# Side-chain replacements in an antibody against a hydrogenase subunit

Our target was the nickel-dependent hydrogenase large subunit from Bacillus velezensis, possibly just one domain of it.

Target sequence: MKHYEVTRHAVDRAVERLGISRPQAAGHIRNLMQTAFYVGDLSNEHGHRTKAFDHIKSRTRLIVDGIRVVTVYKMGSFGASRR

Starting antibody Fv, heavy (H:) and light (L:) chains, each numbered sequentially: VH: QVQLQQSGAELVKPGASVKLSCKASGYTINIDFSYWVKQRPGQGLEWIGEIYTGNGGTNFNEKFKSKATLTVDKSSSTAYMQLSSLTSEDSAVYYCTRWLFLGYWGQGTLVTVSA VL: DIQMTQSPASLSVSVGETVTITCRASENIDNQLAWYQQKQGKSPQLLVYAAKDLADGVPSRFSGSGSGTQYSLKINSLQSEDFGSYYCQHNKNAPRTFGGGTKLEIK

Predicted complex (target, then binder):
Amino acid sequence: MKHYEVTRHAVDRAVERLGISRPQAAGHIRNLMQTAFYVGDLSNEHGHRTKAFDHIKSRTRLIVDGIRVVTVYKMGSFGASRR
Amino acid sequence: QVQLQQSGAELVKPGASVKLSCKASGYTINIDFSYWVKQRPGQGLEWIGEIYTGNGGTNFNEKFKSKATLTVDKSSSTAYMQLSSLTSEDSAVYYCTRWLFLGYWGQGTLVTVSA
Amino acid sequence: DIQMTQSPASLSVSVGETVTITCRASENIDNQLAWYQQKQGKSPQLLVYAAKDLADGVPSRFSGSGSGTQYSLKINSLQSEDFGSYYCQHNKNAPRTFGGGTKLEIK
């Protein structure tokens, strides 16, 4: 079983974007990561690299820095941008 | 409805270059990976490389690193692959796919290199 | 680079039979494996992702299995529309190499 830490930001995004109750959010994110599919590496403008994972059945993208899930997206329509 | 539309067939001479395109319609997201795949007639699939639409970062199969150049235009949701110094070995169908279109590939672009 | 060894290269089978195709990765790929079907003259289509999960719309007679370096695609009760070529692909890292393919011919 892979271990992941969940940031407050990721919890906030899970509540906001996935409709998960705050007490359940971190556990839900860890569960998604157990079967999430690695998609590729991302880098920001400062060269910091993160990894994108998709939990395909729930259409959730998780952004990971090392062992830390830093944010989540709901992809309710494939590829929809969120701001 | 999401679709991947690839550019039309190319008939080109050895030594030339060709630029293939792959346009996604039905969405505008910038967090996608565009993959390119080669298939010679009657042969299997070869992964060429990928480009991340967000920052243009690329990864290549070493075999294609000097052959292919990948770019993306985020505003049009279009990925491009330029093939250079063409030889008969480059005659193939080239497919694009986008990760966010699981199970969907473009229709393929036939490139024929003929003297 | 991770090599994918796919077997068999071809099969001739009858409708209704069960088929198993295998892929071996040269190193652990943590279930980062997809299976594709390609019918003649068509683009490949995703059948299975994450080693075991069926893509939307794929009939339940298809199943994926395996872990580590050993993976299989099983087709129960083969139908006439199942003929074509099958490829595995790892997605552990770049390059995301394909197996050599399996051509499935219906007797």

Every structure here was predicted, and every verdict on binding was inferred from those structures rather than measured.

## Trial 1: W to E at H:99, Q to D at L:32, N to D at L:91

We began with three acidic replacements. H:W99, in CDR-H3, had rested against the target's F37, V39, D54 and I56 and hydrogen-bonded to D54 (target residues carry no prefix). L:Q32 and L:N91 had both touched F37, with L:Q32 also contacting Y38 and bonding to its backbone.

Our model estimated that binding hardly changed, so the starting design remained our reference, the best so far. But the antibody sat differently: H:E99 formed a salt bridge with R59, L:D91 lay against G76, and L:D32 had no stable partner. The new pose probably compensated for the lost contacts.

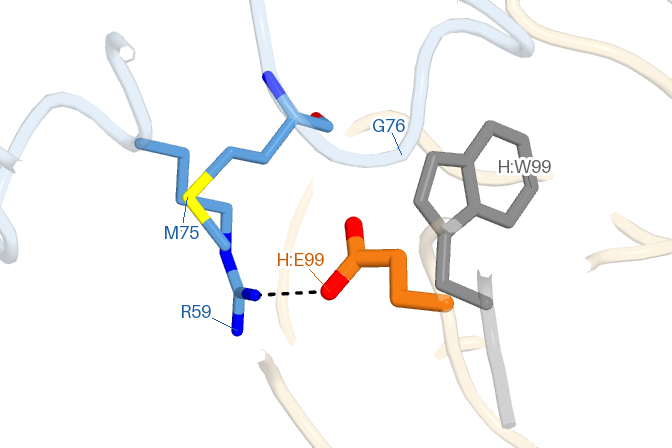
W to E at H:99 near R59, M75 and G76, with the old binder overlaid on the new pose, the old side chain gray, the new one orange and target residues blue. Here and below, any dashes link polar atoms that lie close in one sampled model; the description keeps to bonds found in a majority of the models.

## Trial 2: Y to R at L:49

Framework residue L:Y49 had leaned on I56, in a target helix. The arginine variant was predicted to bind about as well, and the reference stood. L:R49 found no lasting contact, the pose shifted, and H:L100 left G79. The tyrosine's contact was apparently dispensable.

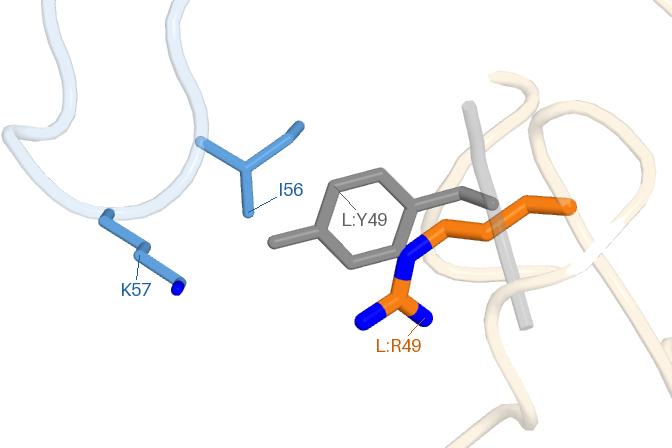
Y to R at L:49, with the target's I56 and K57.

## Trial 3: Y to T at H:27, F to L at H:33, Y to I at H:52

H:Y27 had grazed F78 and G79, H:F33 had covered the target strand from V39 to L42, and H:Y52 had touched L42.

With all three rings replaced, the predicted grip loosened, and we kept the reference. No reliable pose emerged. Smaller side chains may have covered the strand poorly, but we could not single out one replacement.

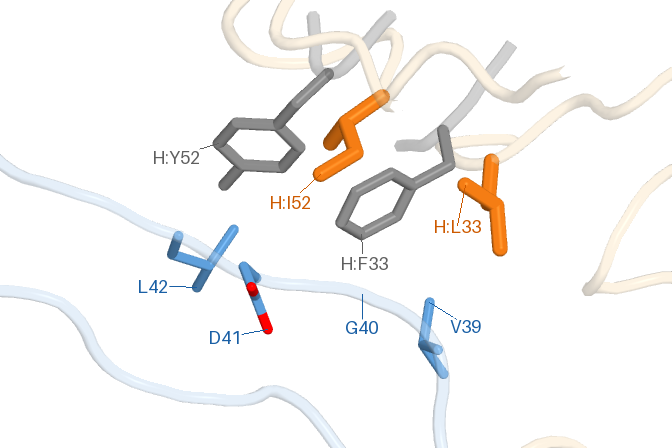
F to L at H:33 and Y to I at H:52, with the target's V39 through L42.

## Trial 4: F to S at H:33, W to Y at H:99, L to V at H:102

H:F33 and H:W99 had shared V39, the former extending toward L42 and the latter toward F37, D54 and I56. H:L102 had no regular partner.

The modelled interaction lost strength against the reference, which stayed. Again the antibody could not be placed with confidence. Shrinking both aromatics plausibly removed too much nonpolar surface around V39.

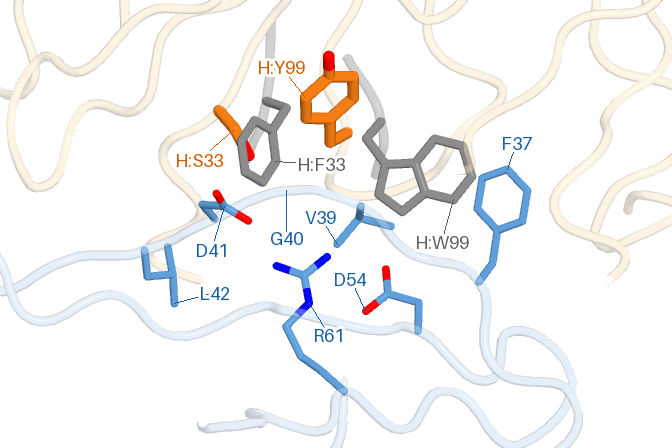
W to Y at H:99 and F to S at H:33, with target residues including F37, V39, L42 and D54.

## Trial 5: R to S at L:96

L:R96, in CDR-L3, had hydrogen-bonded to the backbone of V39. Our model estimated that serine left binding about the same, so the reference was unchanged.

L:S96 made no steady contact, and H:L100 lost G79. However, H:F33 reached A52 and H:E50 bonded to the backbone of D41, perhaps offsetting the losses.

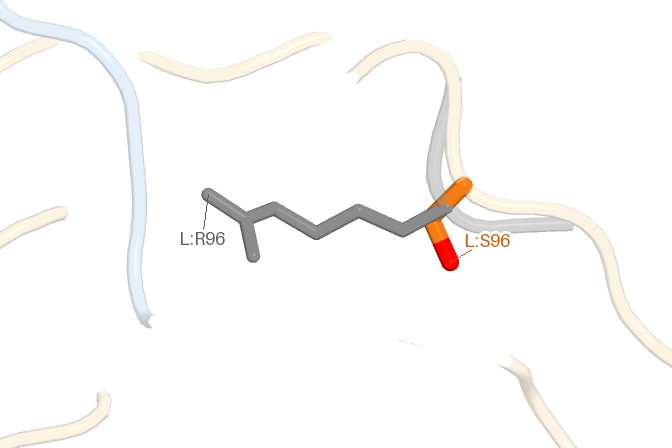
R to S at L:96, with the old binder overlaid on the new pose and no target residue near enough to draw.

## Trial 6: I to L at H:31, N to Q at H:55

H:I31 had bonded to R61 through its own backbone, and H:N55 to the backbone of S43. The double variant was predicted to bind better and became the reference.

H:L31 kept its bond, as a backbone contact can, while H:Q55 only brushed S43 and N44. Elsewhere, H:L100 left G79, but H:F33 gained A52, H:T58 bonded to R49, and H:N59 to D41. The benefit seemed indirect, perhaps a better seating of CDR-H2, and neither replacement could claim it alone.

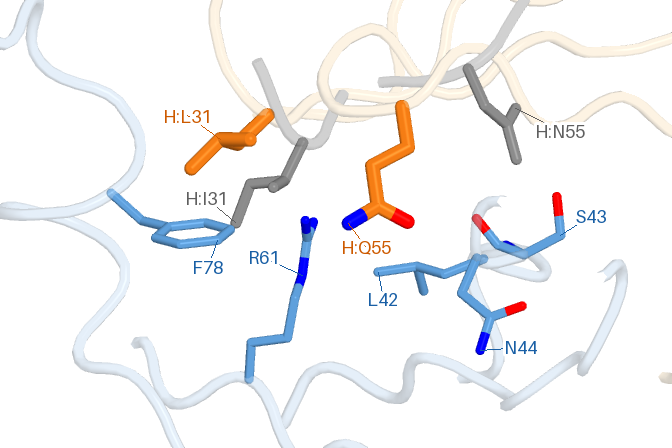
I to L at H:31 and N to Q at H:55, with the target's L42, S43, N44, R61 and F78.

## Trial 7: Y to R at H:27

H:Y27, in CDR-H1, had only skimmed the loop residue G79. Arginine tightened the predicted grip, and we carried it forward.

H:R27 merely grazed S81, while the bonds from H:N59 to D41 and from L:N91 to the Y38 backbone disappeared. The contacts did not explain this gain.

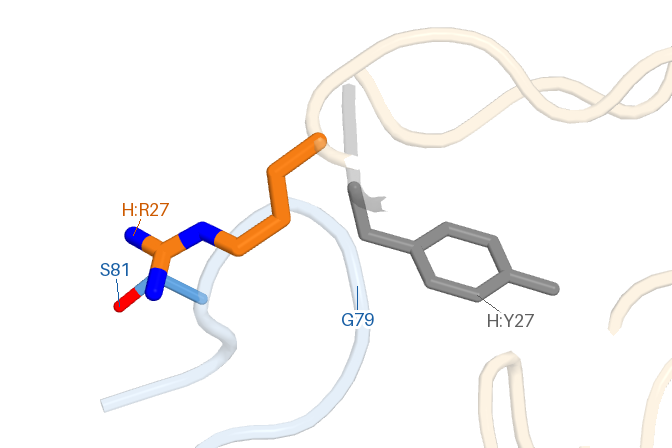
Y to R at H:27, with the target's G79 and S81.

## Trial 8: Y to G at H:35

H:Y35 had hydrogen-bonded to the backbone of V39. The glycine variant's computed interaction fell far below that of the reference, which we retained.

H:G35 had no stable contact, and H:W99 stopped packing against D54. Tyrosine probably did two jobs, reaching the strand with its hydroxyl and supporting the tryptophan with its ring.

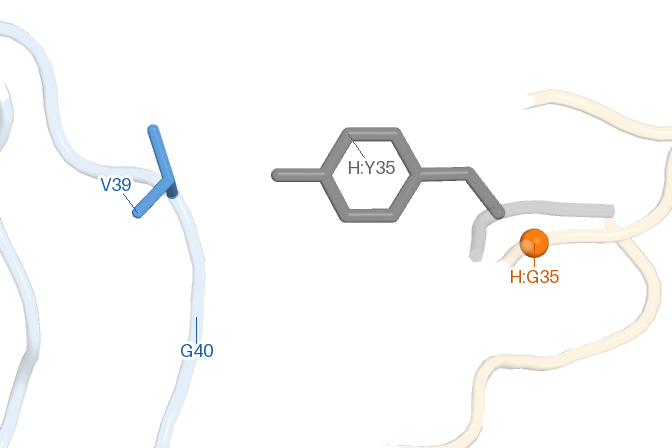
Y to G at H:35, with the target's V39 and G40.

## Trial 9: R to E at H:27, F to Y at H:33, L to V at H:100

H:R27 had brushed S81, H:F33 had covered V39 through L42 plus A52, and H:L100 had rested on M75 and F78. Our model estimated that these replacements diminished binding, so the reference held.

H:E27 lacked a partner, and H:V100 moved to V39. H:Y33 bonded to the D41 backbone but gave up L42 and A52, and H:T58 lost R49. One new hydrogen bond may not have repaid the lost packing, though the charge reversal could also have mattered.

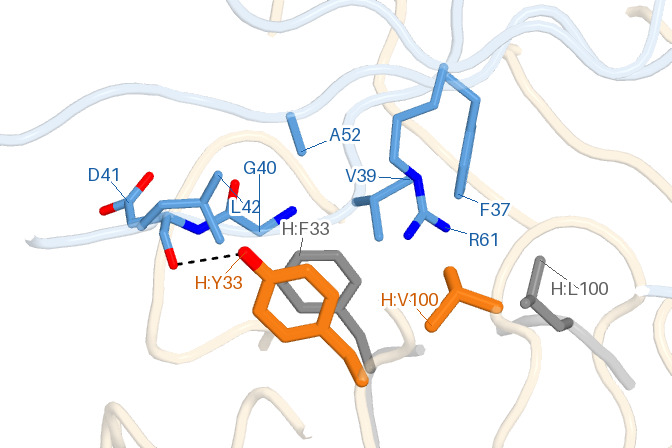
F to Y at H:33 and L to V at H:100, with target residues including V39, D41, L42 and A52.

## Trial 10: Q to N at H:55, W to E at H:99, L to H at H:100

H:Q55 had lightly touched S43 through E45. H:W99 had lain against F37, V39 and I56 while bonding to D54, and H:L100 against M75 and F78. This variant was predicted to bind far worse and was dropped.

H:E99 made a salt bridge with R61 but sat near the negative D54. H:N55 and H:H100 made only glancing contacts, and H:T58 lost R49. Repulsion and lost hydrophobic packing were likely contributors. When glutamate had been tolerated in trial 1, it had different companions and a different pose.

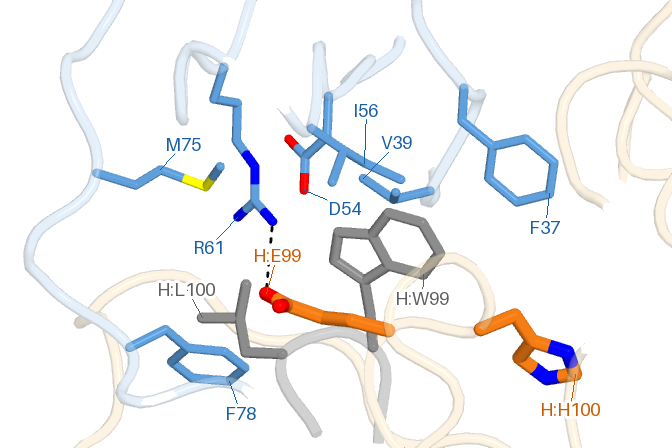
W to E at H:99 and L to H at H:100, with target residues including F37, D54, R61, M75 and F78.

## Trial 11: N to T at H:30

H:N30 had made no persistent target contact. Threonine kept the predicted grip about as it was, and the reference remained. H:T30 found no partner either, so there was probably little to gain or lose.

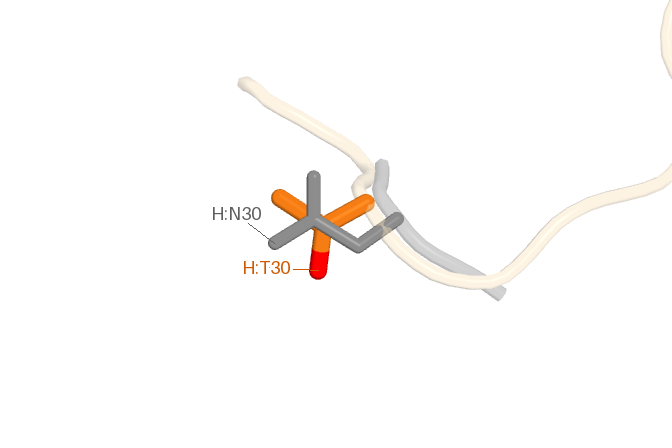
N to T at H:30, with no target residue near enough to draw.

## Trial 12: G to V at H:57

H:G57, in CDR-H2, had made only faint contact with D41 and S43. With valine, the modelled interaction gained strength, giving us a new reference.

H:V57 nestled against D41 and L42, though H:F33 let go of L42. H:Q55 now packed against S43 and bonded to its backbone, and H:N59 regained D41. Valine likely filled a gap and steadied the loop.

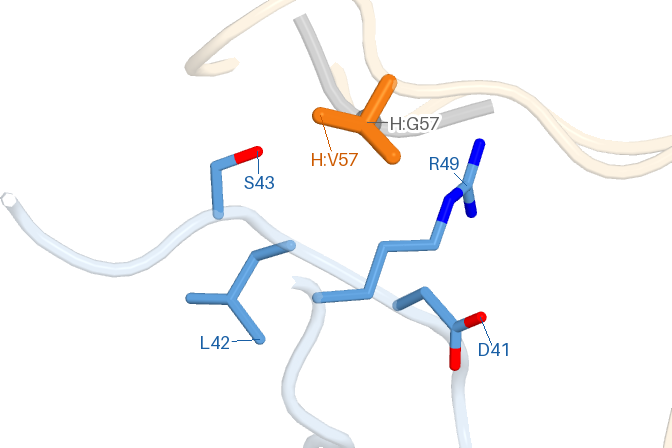
G to V at H:57, with the target's D41, L42, S43 and R49.

## Trial 13: V to N at H:57

H:V57 had been pressed against D41 and L42. Our model estimated that asparagine diminished binding, so valine stayed.

H:N57 kept L42 and hydrogen-bonded to S43, but no longer packed against D41. An amide must shed water to enter an interface, and its new bond probably did not match the value of valine's nonpolar fit.

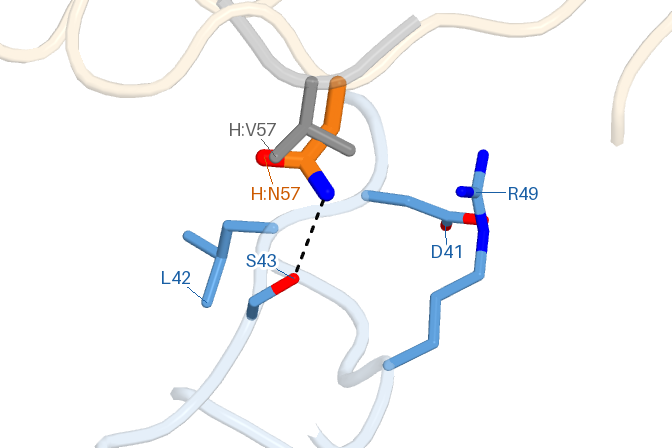
V to N at H:57, with the target's D41, L42, S43 and R49.

## Trial 14: Y to D at H:35

H:Y35 had still been bonding to the V39 backbone. The aspartate variant was predicted to bind worse, and the reference stood.

H:D35 had no steady partner, H:W99 lost D54 and I56, and H:E50 came near the like-charged D41. H:I29 picked up G79 and H:F101 picked up F78, evidently not enough. As with glycine, a short residue seemed unable to reach the strand or brace the tryptophan.

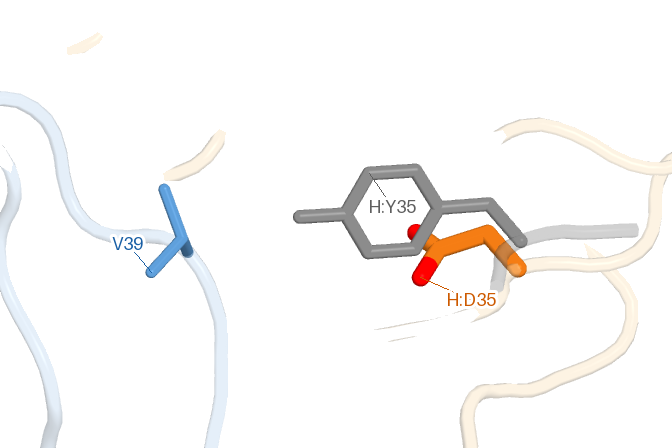
Y to D at H:35, with the target's V39.

## Trial 15: N to T at H:30, D to N at L:53

H:N30 had no regular contact, whereas L:D53 had formed a salt bridge with K57. These replacements left the predicted grip much the same, and we kept the reference.

H:T30 stayed unengaged, L:N53 only grazed K57, and H:L100 lost F78. The salt bridge apparently contributed little, as is common where water competes for the charges.

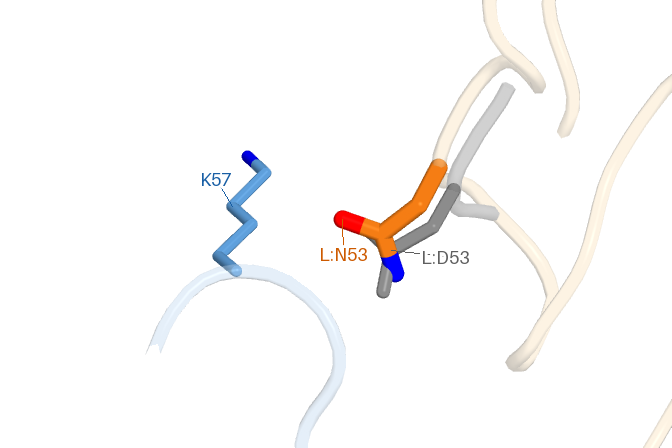
D to N at L:53, with the target's K57.

## Trial 16: S to A at H:34, G to L at H:103, R to K at L:96

Neither H:S34 nor H:G103 had steadily touched the target. L:R96 had lain against Y38 and V39, bonding to both backbones. The variant's computed interaction gained strength, and it became the reference.

L:K96 kept the packing against Y38 and the bond to V39, while H:A34 and H:L103 remained without partners. The pose shifted, bringing H:V2, H:R27 and H:I29 onto F78, at the cost of H:W99's packing against D54 and H:L100's against M75. Enclosing F78 may have supplied the gain, but no replacement was tested alone.

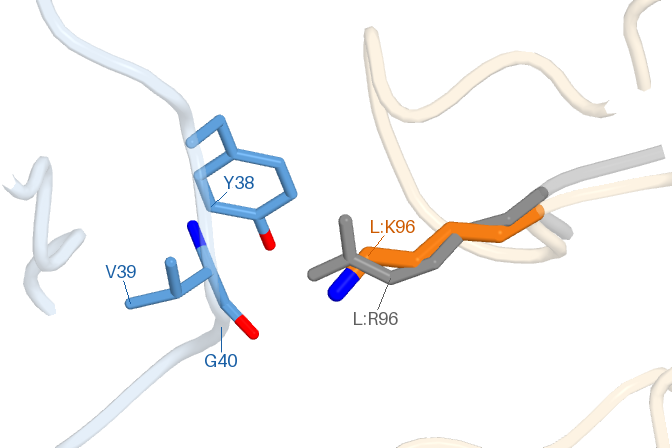
R to K at L:96, with the target's Y38, V39 and G40.

## Trial 17: L to M at H:31, F to W at H:33, Y to D at L:49

H:L31 had touched M75 and A80 and bonded to R61. H:F33 had covered V39, G40, A52 and R61, and L:Y49 had leaned on I56. Our model estimated that the three replacements diminished binding, so the reference stayed.

The antibody adopted another pose. H:M31 kept the R61 bond but moved to F37 and V39, H:W33 went to I56, R59 and M75, and L:D49 to F78 and G79. Tryptophan may have been too bulky for phenylalanine's site, although the other replacements could have contributed.

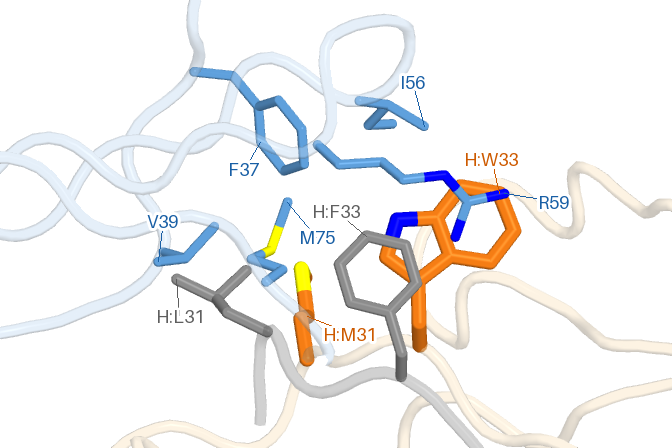
F to W at H:33 and L to M at H:31, with the old binder overlaid on the new pose, near the target's F37, V39, I56, R59 and M75.

## The resulting design

The best design came from trial 16 and accumulated the replacements of trials 6, 7, 12 and 16. It was predicted to bind far better than the start, with a confidently modelled interface.

Its sequence: VH: QVQLQQSGAELVKPGASVKLSCKASGRTINLDFAYWVKQRPGQGLEWIGEIYTGQGVTNFNEKFKSKATLTVDKSSSTAYMQLSSLTSEDSAVYYCTRWLFLLYWGQGTLVTVSA VL: DIQMTQSPASLSVSVGETVTITCRASENIDNQLAWYQQKQGKSPQLLVYAAKDLADGVPSRFSGSGSGTQYSLKINSLQSEDFGSYYCQHNKNAPKTFGGGTKLEIK

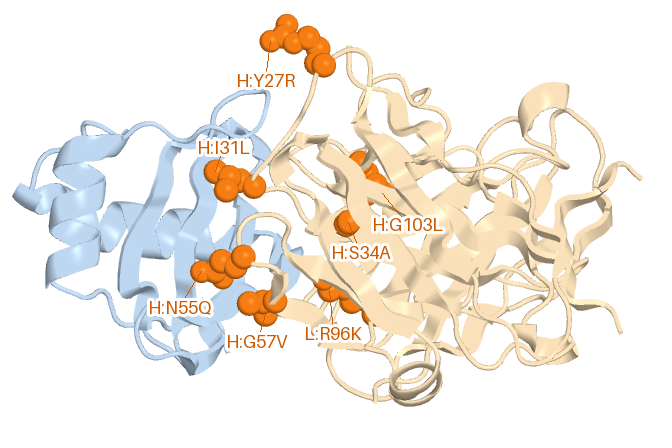
The whole final complex, with the target pale blue, the binder pale orange and side chains that differ from the start as orange spheres.

## What this target wanted

The predictions favored a binder that combined backbone hydrogen bonds with nonpolar packing along the strand from F37 to S43. Tyrosine at H:35, bonding to V39, had the clearest support, along with a compact hydrophobic valine at H:57 against D41 and L42. Phenylalanine at H:33 and tryptophan at H:99 also appeared central, though both were only replaced in combinations.

Around that core, the favored design used H:Q55, H:T58 and H:N59 for polar bonds to S43, R49 and D41, and L:Q32, L:N91 and L:K96 for bonds to the backbone from A36 to V39. H:V2, H:R27, H:I29 and H:L100 surrounded F78, while H:F101 covered the patch near I56 and M75. Positions L:49, L:53 and L:96 each tolerated losing a contact.

The predictions argued against short residues at H:35 and, less conclusively, against changing the ring at H:33 or placing an acid beside D54. They also disfavored trading snug nonpolar packing for a lone polar bond, as at H:57.